# A helical minibinder against a DUF2442 domain protein

The target was a DUF2442 domain-containing protein from Methylobacteriaceae. Nothing was tested at the bench: all structures and all effects on binding are a model's predictions.

Target sequence: MSIFDQYQTEREFDVEIEGIRYVGNVEVTYDIVPGEDVSGRPRPRFEFFPFGNVVVEWIDDDEGPGLLLDDDPTAVALLDVLDTPAERYEIEVQHRFPAEEGDA

Starting binder, 86 residues: MSKSEKKRRRKERRRLILKLASNQRKFKNLIRHYKKKGGKRGKRIVKLTEKKKKIHNKLVRAGKTLKEIEAVVDIGTEILEELMAL

The predicted pose of the binder on its target:
């Protein structure tokens, strides 16, 4: 019943967990819905679905397994470090203030 | 295997994995959409889509070779077309 918009983006990752390097991307889906600040003024809110659809391209120097189901233990470990309030806030900032494209 | 054959295999594997991920996203989107709509019909479609997604997940786990992954992509696409026609 969202009357605004639903957005999807992919977030590339290159992270190390317990000495193992994982490179890939994760899917992020969020809604922008009506909201108000404490003064009652309109302030649209970002509502995120849990991150998922993890694709692992590389594990260290080896080809990764590709798409991991969200309940795969490796996907769970990756989502624990990727799906955080700080990452969600960064996505909000990027949505509101997209980086200039085409830096040479 | 030659360098050019390895490169071609990796390119094809990546292509199939991206299609697999796209199908997984479509299952999730259908579930999210009909959960928002609600109602008796919406609940029925969510239940059916979750059942089909479980079958798809088993196939994704099982597919190892390029031909197996391609078959899972094709099956998933067909299932999704049927669900979207409801």
């Amino acid at each position: 019943m969202s009357i605004f918009d639903q957005y999807q983006t992919e977030r590339e990752f290159d992270v190390e967990i317990e000495g193992i390097r994982y490179v890939g991307n994760v899917e992020v889906t969020y809604d922008i819905v009506p909201g108000e600040d404490v003064s009652g003024r309109p302030r649209p809110r970002f509502e995120f679905f849990p991150f998922g659809n993890v694709v692992v391209e590389w594990i260290d120097d080896d080809e990764g397994p590709g798409l991991l189901l969200d309940d795969d233990p490796t996907a769970v470990a990756l989502l624990d470090v990727l799906d955080t309030p700080a990452e969600r806030y960064e996505i909000e900032v990027q949505h509101r203030f997209p980086a200039e494209e085409g830096d040479a | 295997m030659s360098k050019s054959e390895k490169k071609r295999r990796r390119k094809e594997r990546r292509r199939l994995i991206l299609k697999l991920a796209s199908n997984q996203r479509k299952f999730k989107n259908l579930i999210r959409h009909y959960k928002k709509k609600g109602g008796k019909r919406g609940k029925r479609i969510v239940k059916l889509t979750e059942k089909k997604k479980k079958i798809h997940n088993k196939l994704v786990r099982a597919g190892k070779t390029l031909k197996e992954i391609e078959a899972v992509v094709d099956i998933g696409t067909e299932i999704l077309e049927e669900l979207m026609a409801l």

The starting design laid its first helix across the target's strands and neighboring loops. Binder R9, R10, R13, R14, R25 and K28 formed salt bridges with target E63, E57, E27 and D70. Between them, binder I17 rested on target V55, G66 and L67, while binder R32 reached target T29 and F49. From helix 2, binder N57, V60 and R61 gathered around target L69.

## Helix 1 over the strands

The first variant carried L18→Y, replacing a helix 1 leucine that had no steady contact with the target. The mutation was predicted to be beneficial, and the variant became the current lead. Y18 lay against target N25, V55 and E57 and hydrogen-bonded to N25 and E57. Tyrosine probably suited this mixed patch because its ring could cover the valine while its hydroxyl reached polar neighbors.

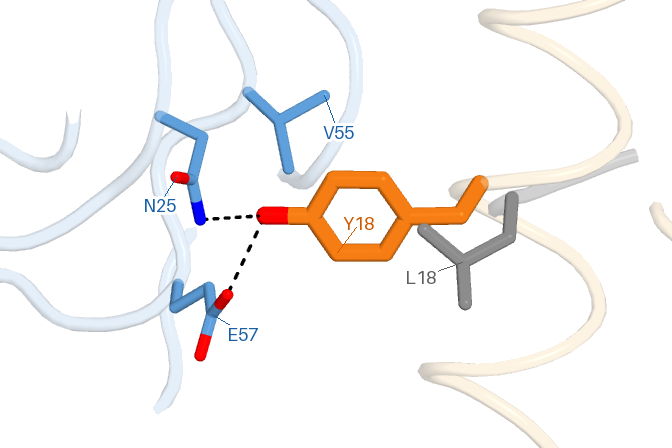
L18→Y beside target N25, V55 and E57, with the old side chain gray, the new one orange and target residues blue. In every panel, a dashed line is a polar contact in that particular model; only those that persist from model to model count as bonds in the text.

Q24→S, R25→H and K28→N were combined further along the helix. Q24 had touched target N53, R25 had lain on target Q8 and paired with E27, and K28 had bonded to target N53 and D70. The result was a large predicted loss. S24 and H25 found hydrogen bonds to target N53 and T29 respectively, but N28 hardly reached the target. Losing both salt bridges may have outweighed the new contacts, though no single mutation could be blamed.

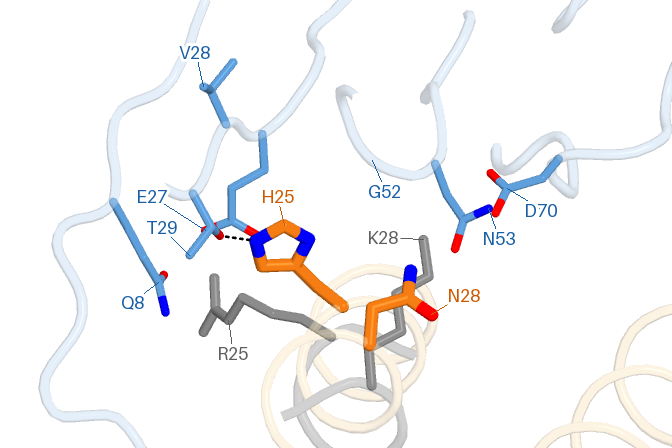
R25→H and K28→N near target Q8, E27, T29, N53 and D70.

## The E63 loop and helix 2

The next variant joined R10→L and R13→H with V60→L. R10 had rested on target W58, R13 had held target E63 and the G64 backbone, and V60 had touched target L69. The set was predicted to be strongly deleterious. L60 still met L69, but L10 left W58, and H13 kept only a hydrogen bond to E63. Shorter, largely uncharged side chains seemed a poor match for this acidic loop.

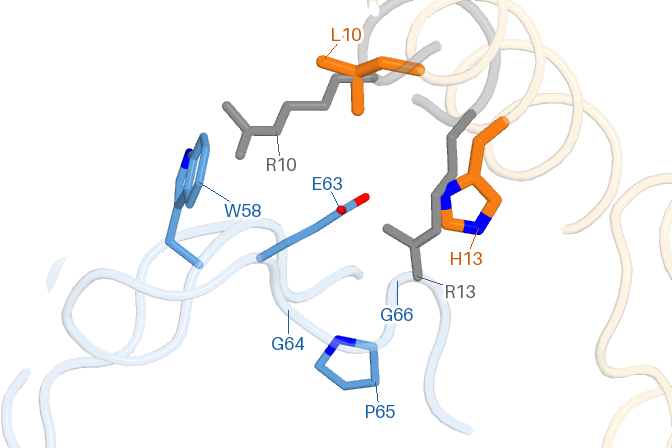
R13→H and R10→L near target W58, E63 and G64.

K43→E reversed the charge of a helix 2 residue with no lasting target contact. It was predicted to be neutral and was not kept. The glutamate made no contact either, and was probably too distant for the target's acidic surface to matter.

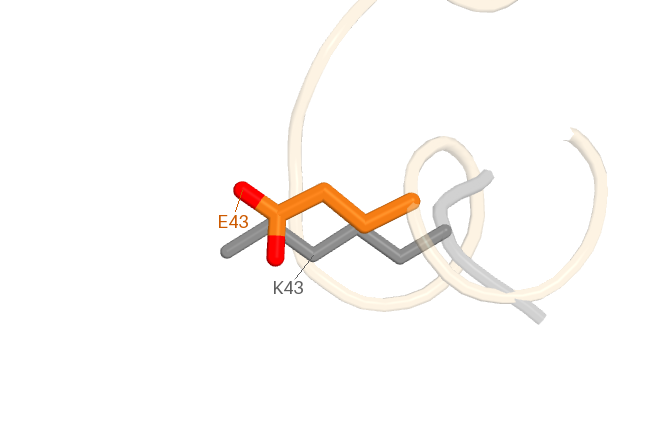
K43→E, with no target residue close enough to draw.

E50→K made the opposite swap at another helix 2 position away from the interface. No appreciable change was predicted, so the current lead stood. K50 also stayed clear of the target, suggesting that extra positive charge did little without a partner.

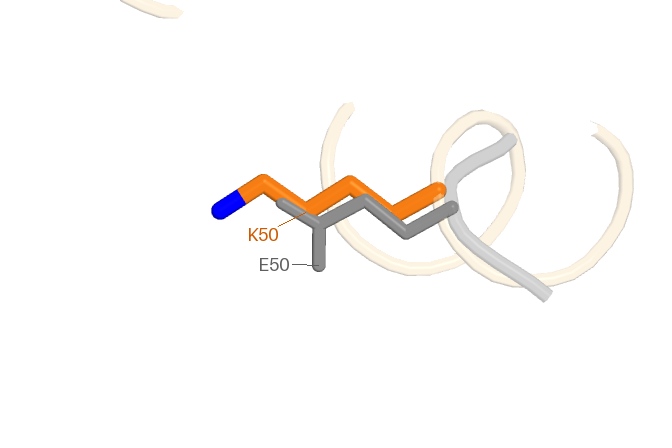
E50→K, with no target residue near enough to show.

## Along the face of helix 1

R32→Q shortened a side chain that had lain against target T29 and F49. This single mutation brought a large predicted loss. Q32 retained F49 but no longer touched T29. Arginine's reach, or its charge near an acidic target, may have mattered more than the modest change in contacts suggested.

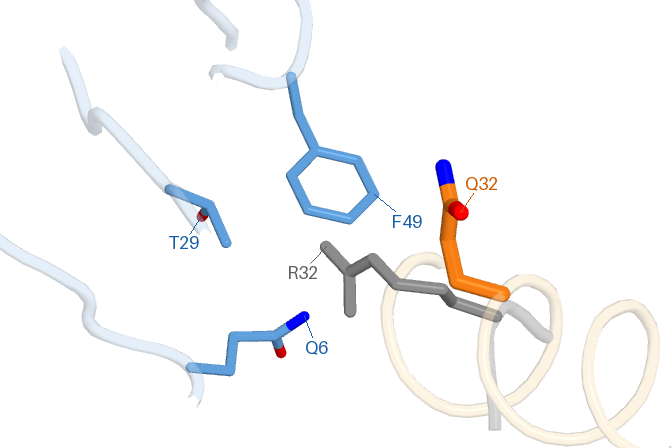
R32→Q beside target Q6, T29 and F49.

A21→Y placed a large ring where alanine had made a backbone hydrogen bond to target N53. It was predicted to be deleterious. Y21 touched target E10, E27, N53 and V55 and hydrogen-bonded to E10, but the backbone bond disappeared, and binder Y18 and Q24 lost their packing on target N25 and N53. Despite its many contacts, the ring probably disturbed the seating of the helix.

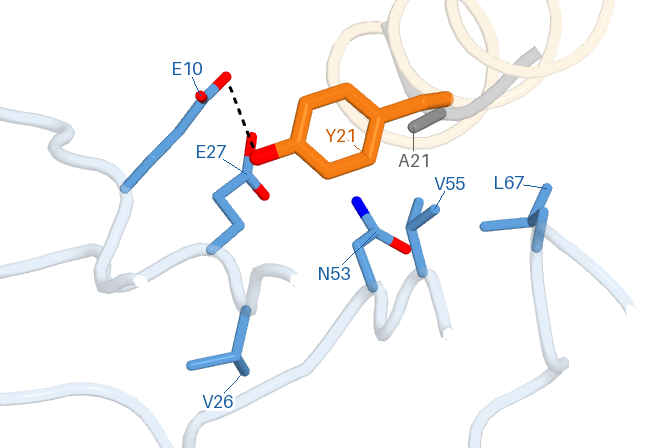
A21→Y among target E10, E27, N53 and V55.

Y18→Q exchanged the tyrosine on target N25, V55 and E57 for a flexible polar residue. A predicted loss followed. Like the original leucine, Q18 made no steady contact. Neither a greasy side chain nor a hydrogen-bonding one had sufficed, which pointed to tyrosine's combination of ring, reach and hydroxyl.

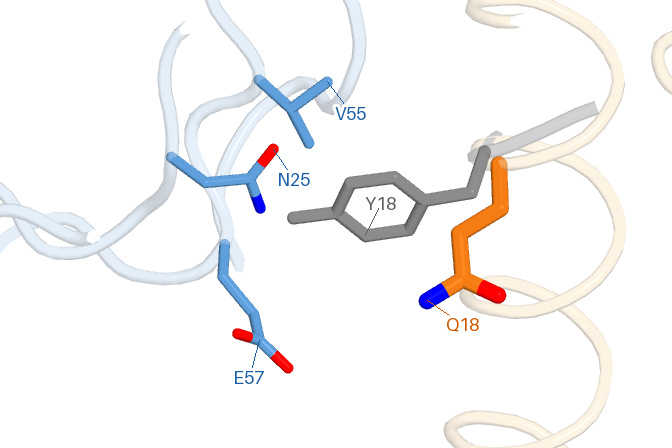
Y18→Q near target N25, V55 and E57.

R13→G removed the side chain that paired with target E63 and bonded to the G64 backbone. On its own, it was predicted to be strongly deleterious. G13 made no lasting contact. The arginine had probably anchored the loop through both charge and hydrogen bonding, although glycine could also have loosened the helix.

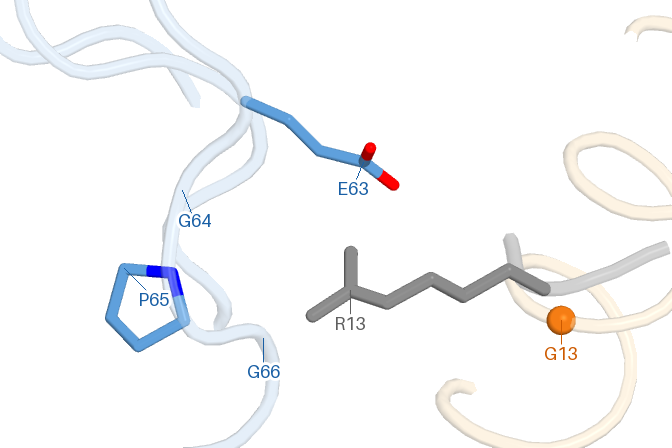
R13→G next to target E63, G64, P65 and G66.

## The two flanks of the interface

R25→V, R32→M and R61→Y replaced three arginines together. They had contacted target Q8 and E27, T29 and F49, and L69 and D71, respectively. The predicted loss was large. V25 still touched E27, M32 met target F49 and P50, and Y61 lay on L69, but the salt bridges to E27 and D71 were gone. Binder A21 and K28 also lost their hydrogen bonds to target N53. Added hydrophobic contact apparently could not replace this polar network.

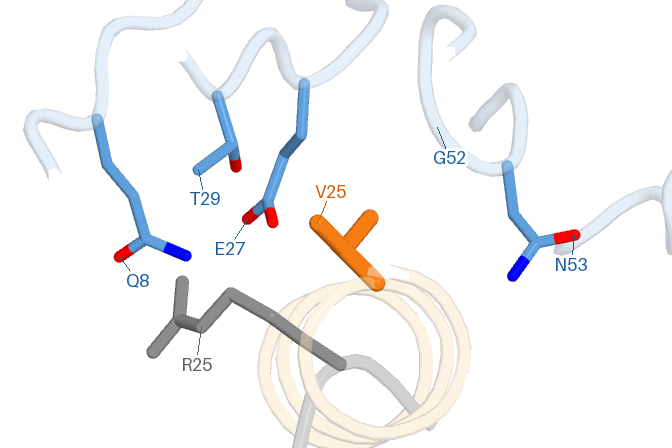
R25→V near target Q8, E27, T29 and N53.

R61→K kept the positive charge at a helix 2 position that touched target L69 and paired with D71. The swap was predicted to be neutral and was not carried forward. K61 stayed on L69 without the salt bridge, so that pairing appeared dispensable.

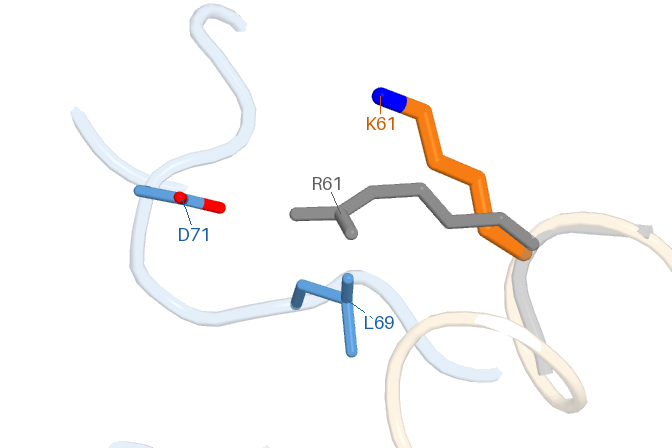
R61→K beside target L69 and D71.

## The center and the F4 edge

A21→G took the methyl group from the residue whose backbone bonded to target N53. It was predicted to be strongly deleterious. The bond survived, but binder I17 lost its packing on target G66, and binder Y18 its packing on target N25 and V55. Given the tyrosine result, alanine seemed to be small enough to fit while holding the helix firmer than glycine.

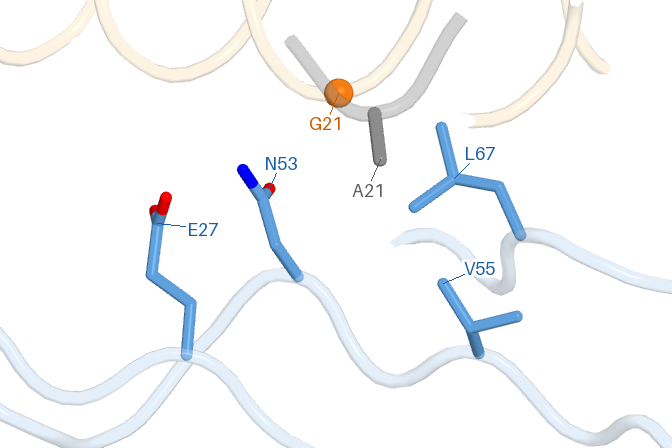
A21→G near target E27, N53, V55 and L67.

Another variant combined N29→Q on helix 1 with N57→S and V60→I on helix 2. N29 had only grazed target Q6 and Q8, and the other two had rested on target L69. Together they gave a predicted gain, and this variant became the current lead. Q29 packed against target F4 and Q6, while S57 and I60 both stayed on L69. Glutamine's extra length offered a plausible explanation, but the three contributions were not separated.

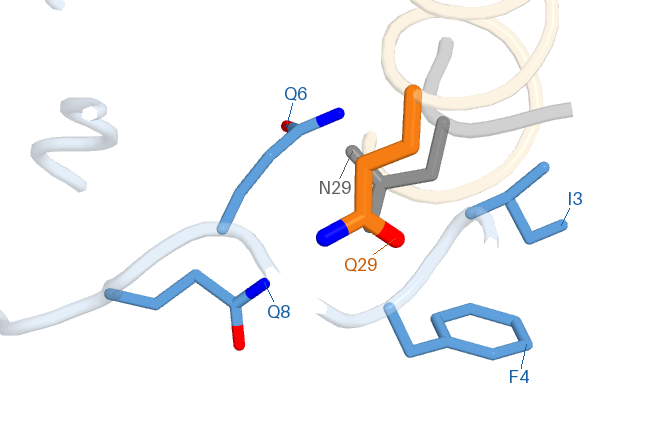
N29→Q beside target I3, F4, Q6 and Q8.

## Around the rim and back to the E63 loop

R14→S, L30→M and R61→P were made together. R14 had paired with target E57, L30 had no steady partner, and R61 had contacted target L69 and D71. The combination was predicted to be deleterious. M30 reached target I3, but S14 and P61 lost contact with the target, and binder R10 let go of target E63. The missing contacts, or proline's disruption of helix 2, could each have contributed.

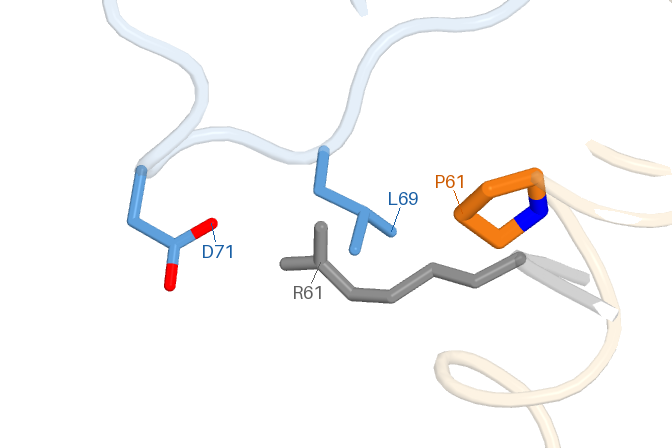
R61→P near target L69 and D71.

K7→E, K19→G and K53→M replaced three lysines, of which only K53 even brushed the target, at D70. The predicted effect was neutral, and the current lead was retained. None of the new residues made steady contact. Binder R10 again lost target E63, here without evident cost, suggesting that this salt bridge was not essential.

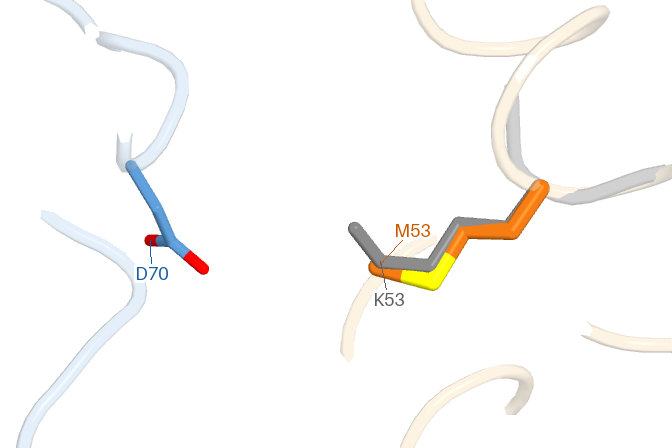
K53→M near target D70.

R13→L, Q24→Y and R25→E all fell on helix 1. R13 had held target E63 and the G64 and P65 backbone, Q24 had lightly touched target N53, L67 and L69, and R25 had lain on target Q8 and paired with E27. The variant was predicted to be strongly deleterious. The model could not place it reliably, so no new contacts could be read. Removing one arginine anchor and setting a negative charge opposite E27 were plausible causes.

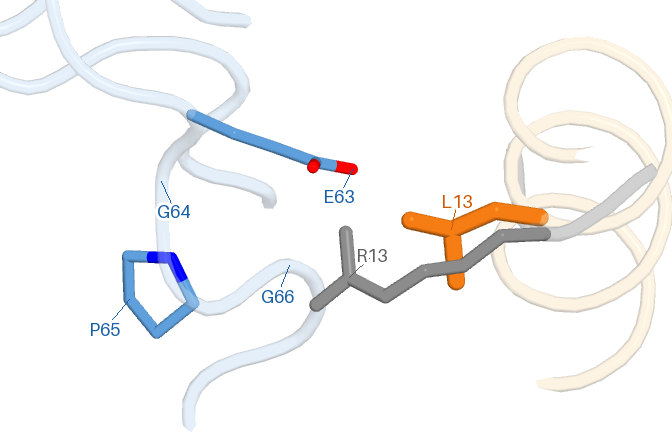
R13→L laid onto the earlier design's pose, near target E63, G64, P65 and G66.

## What the target wants from a binder

The best design carried L18→Y, N29→Q, N57→S and V60→I. It showed a large predicted gain over the start, with a confidently modelled interface that also placed binder K36 against target D31 and M84 on target I3 and F4.

Final binder: MSKSEKKRRRKERRRLIYKLASNQRKFKQLIRHYKKKGGKRGKRIVKLTEKKKKIHSKLIRAGKTLKEIEAVVDIGTEILEELMAL

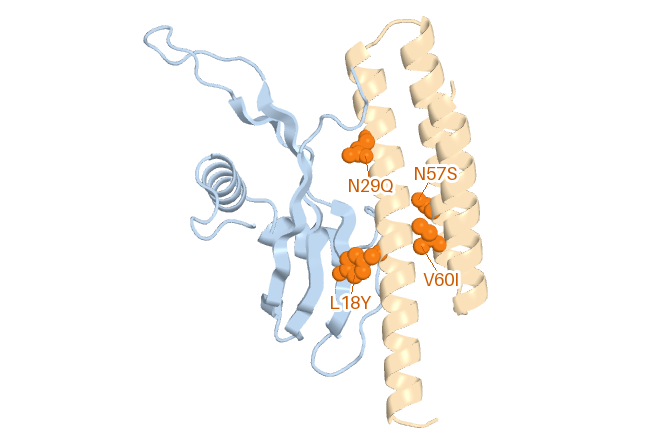
The final complex, with the target pale blue, the binder pale orange and side chains that differ from the start as orange spheres.

The predictions favored long, positively charged side chains along helix 1. The clearest cases were binder R13 at the target's E63 loop and R32 near target F49. Binder R14, R25 and K28, facing target E57, E27 and D70, also looked worth keeping, though they were only changed in combinations.

At the center, the model preferred tyrosine at binder position 18, over target N25, V55 and E57, and alanine at 21, beside target N53. Binder I17 supplied hydrophobic packing there but was never varied. At the edges, glutamine at binder position 29, near target F4 and Q6, was favored as a set with serine at 57 and isoleucine at 60 on target L69. Arginine and lysine served about equally at binder position 61.

The predictions argued against shortening or neutralizing the interface arginines of helix 1, and against either glycine or a bulky ring at position 21. Charge changes away from the contact surface made little predicted difference.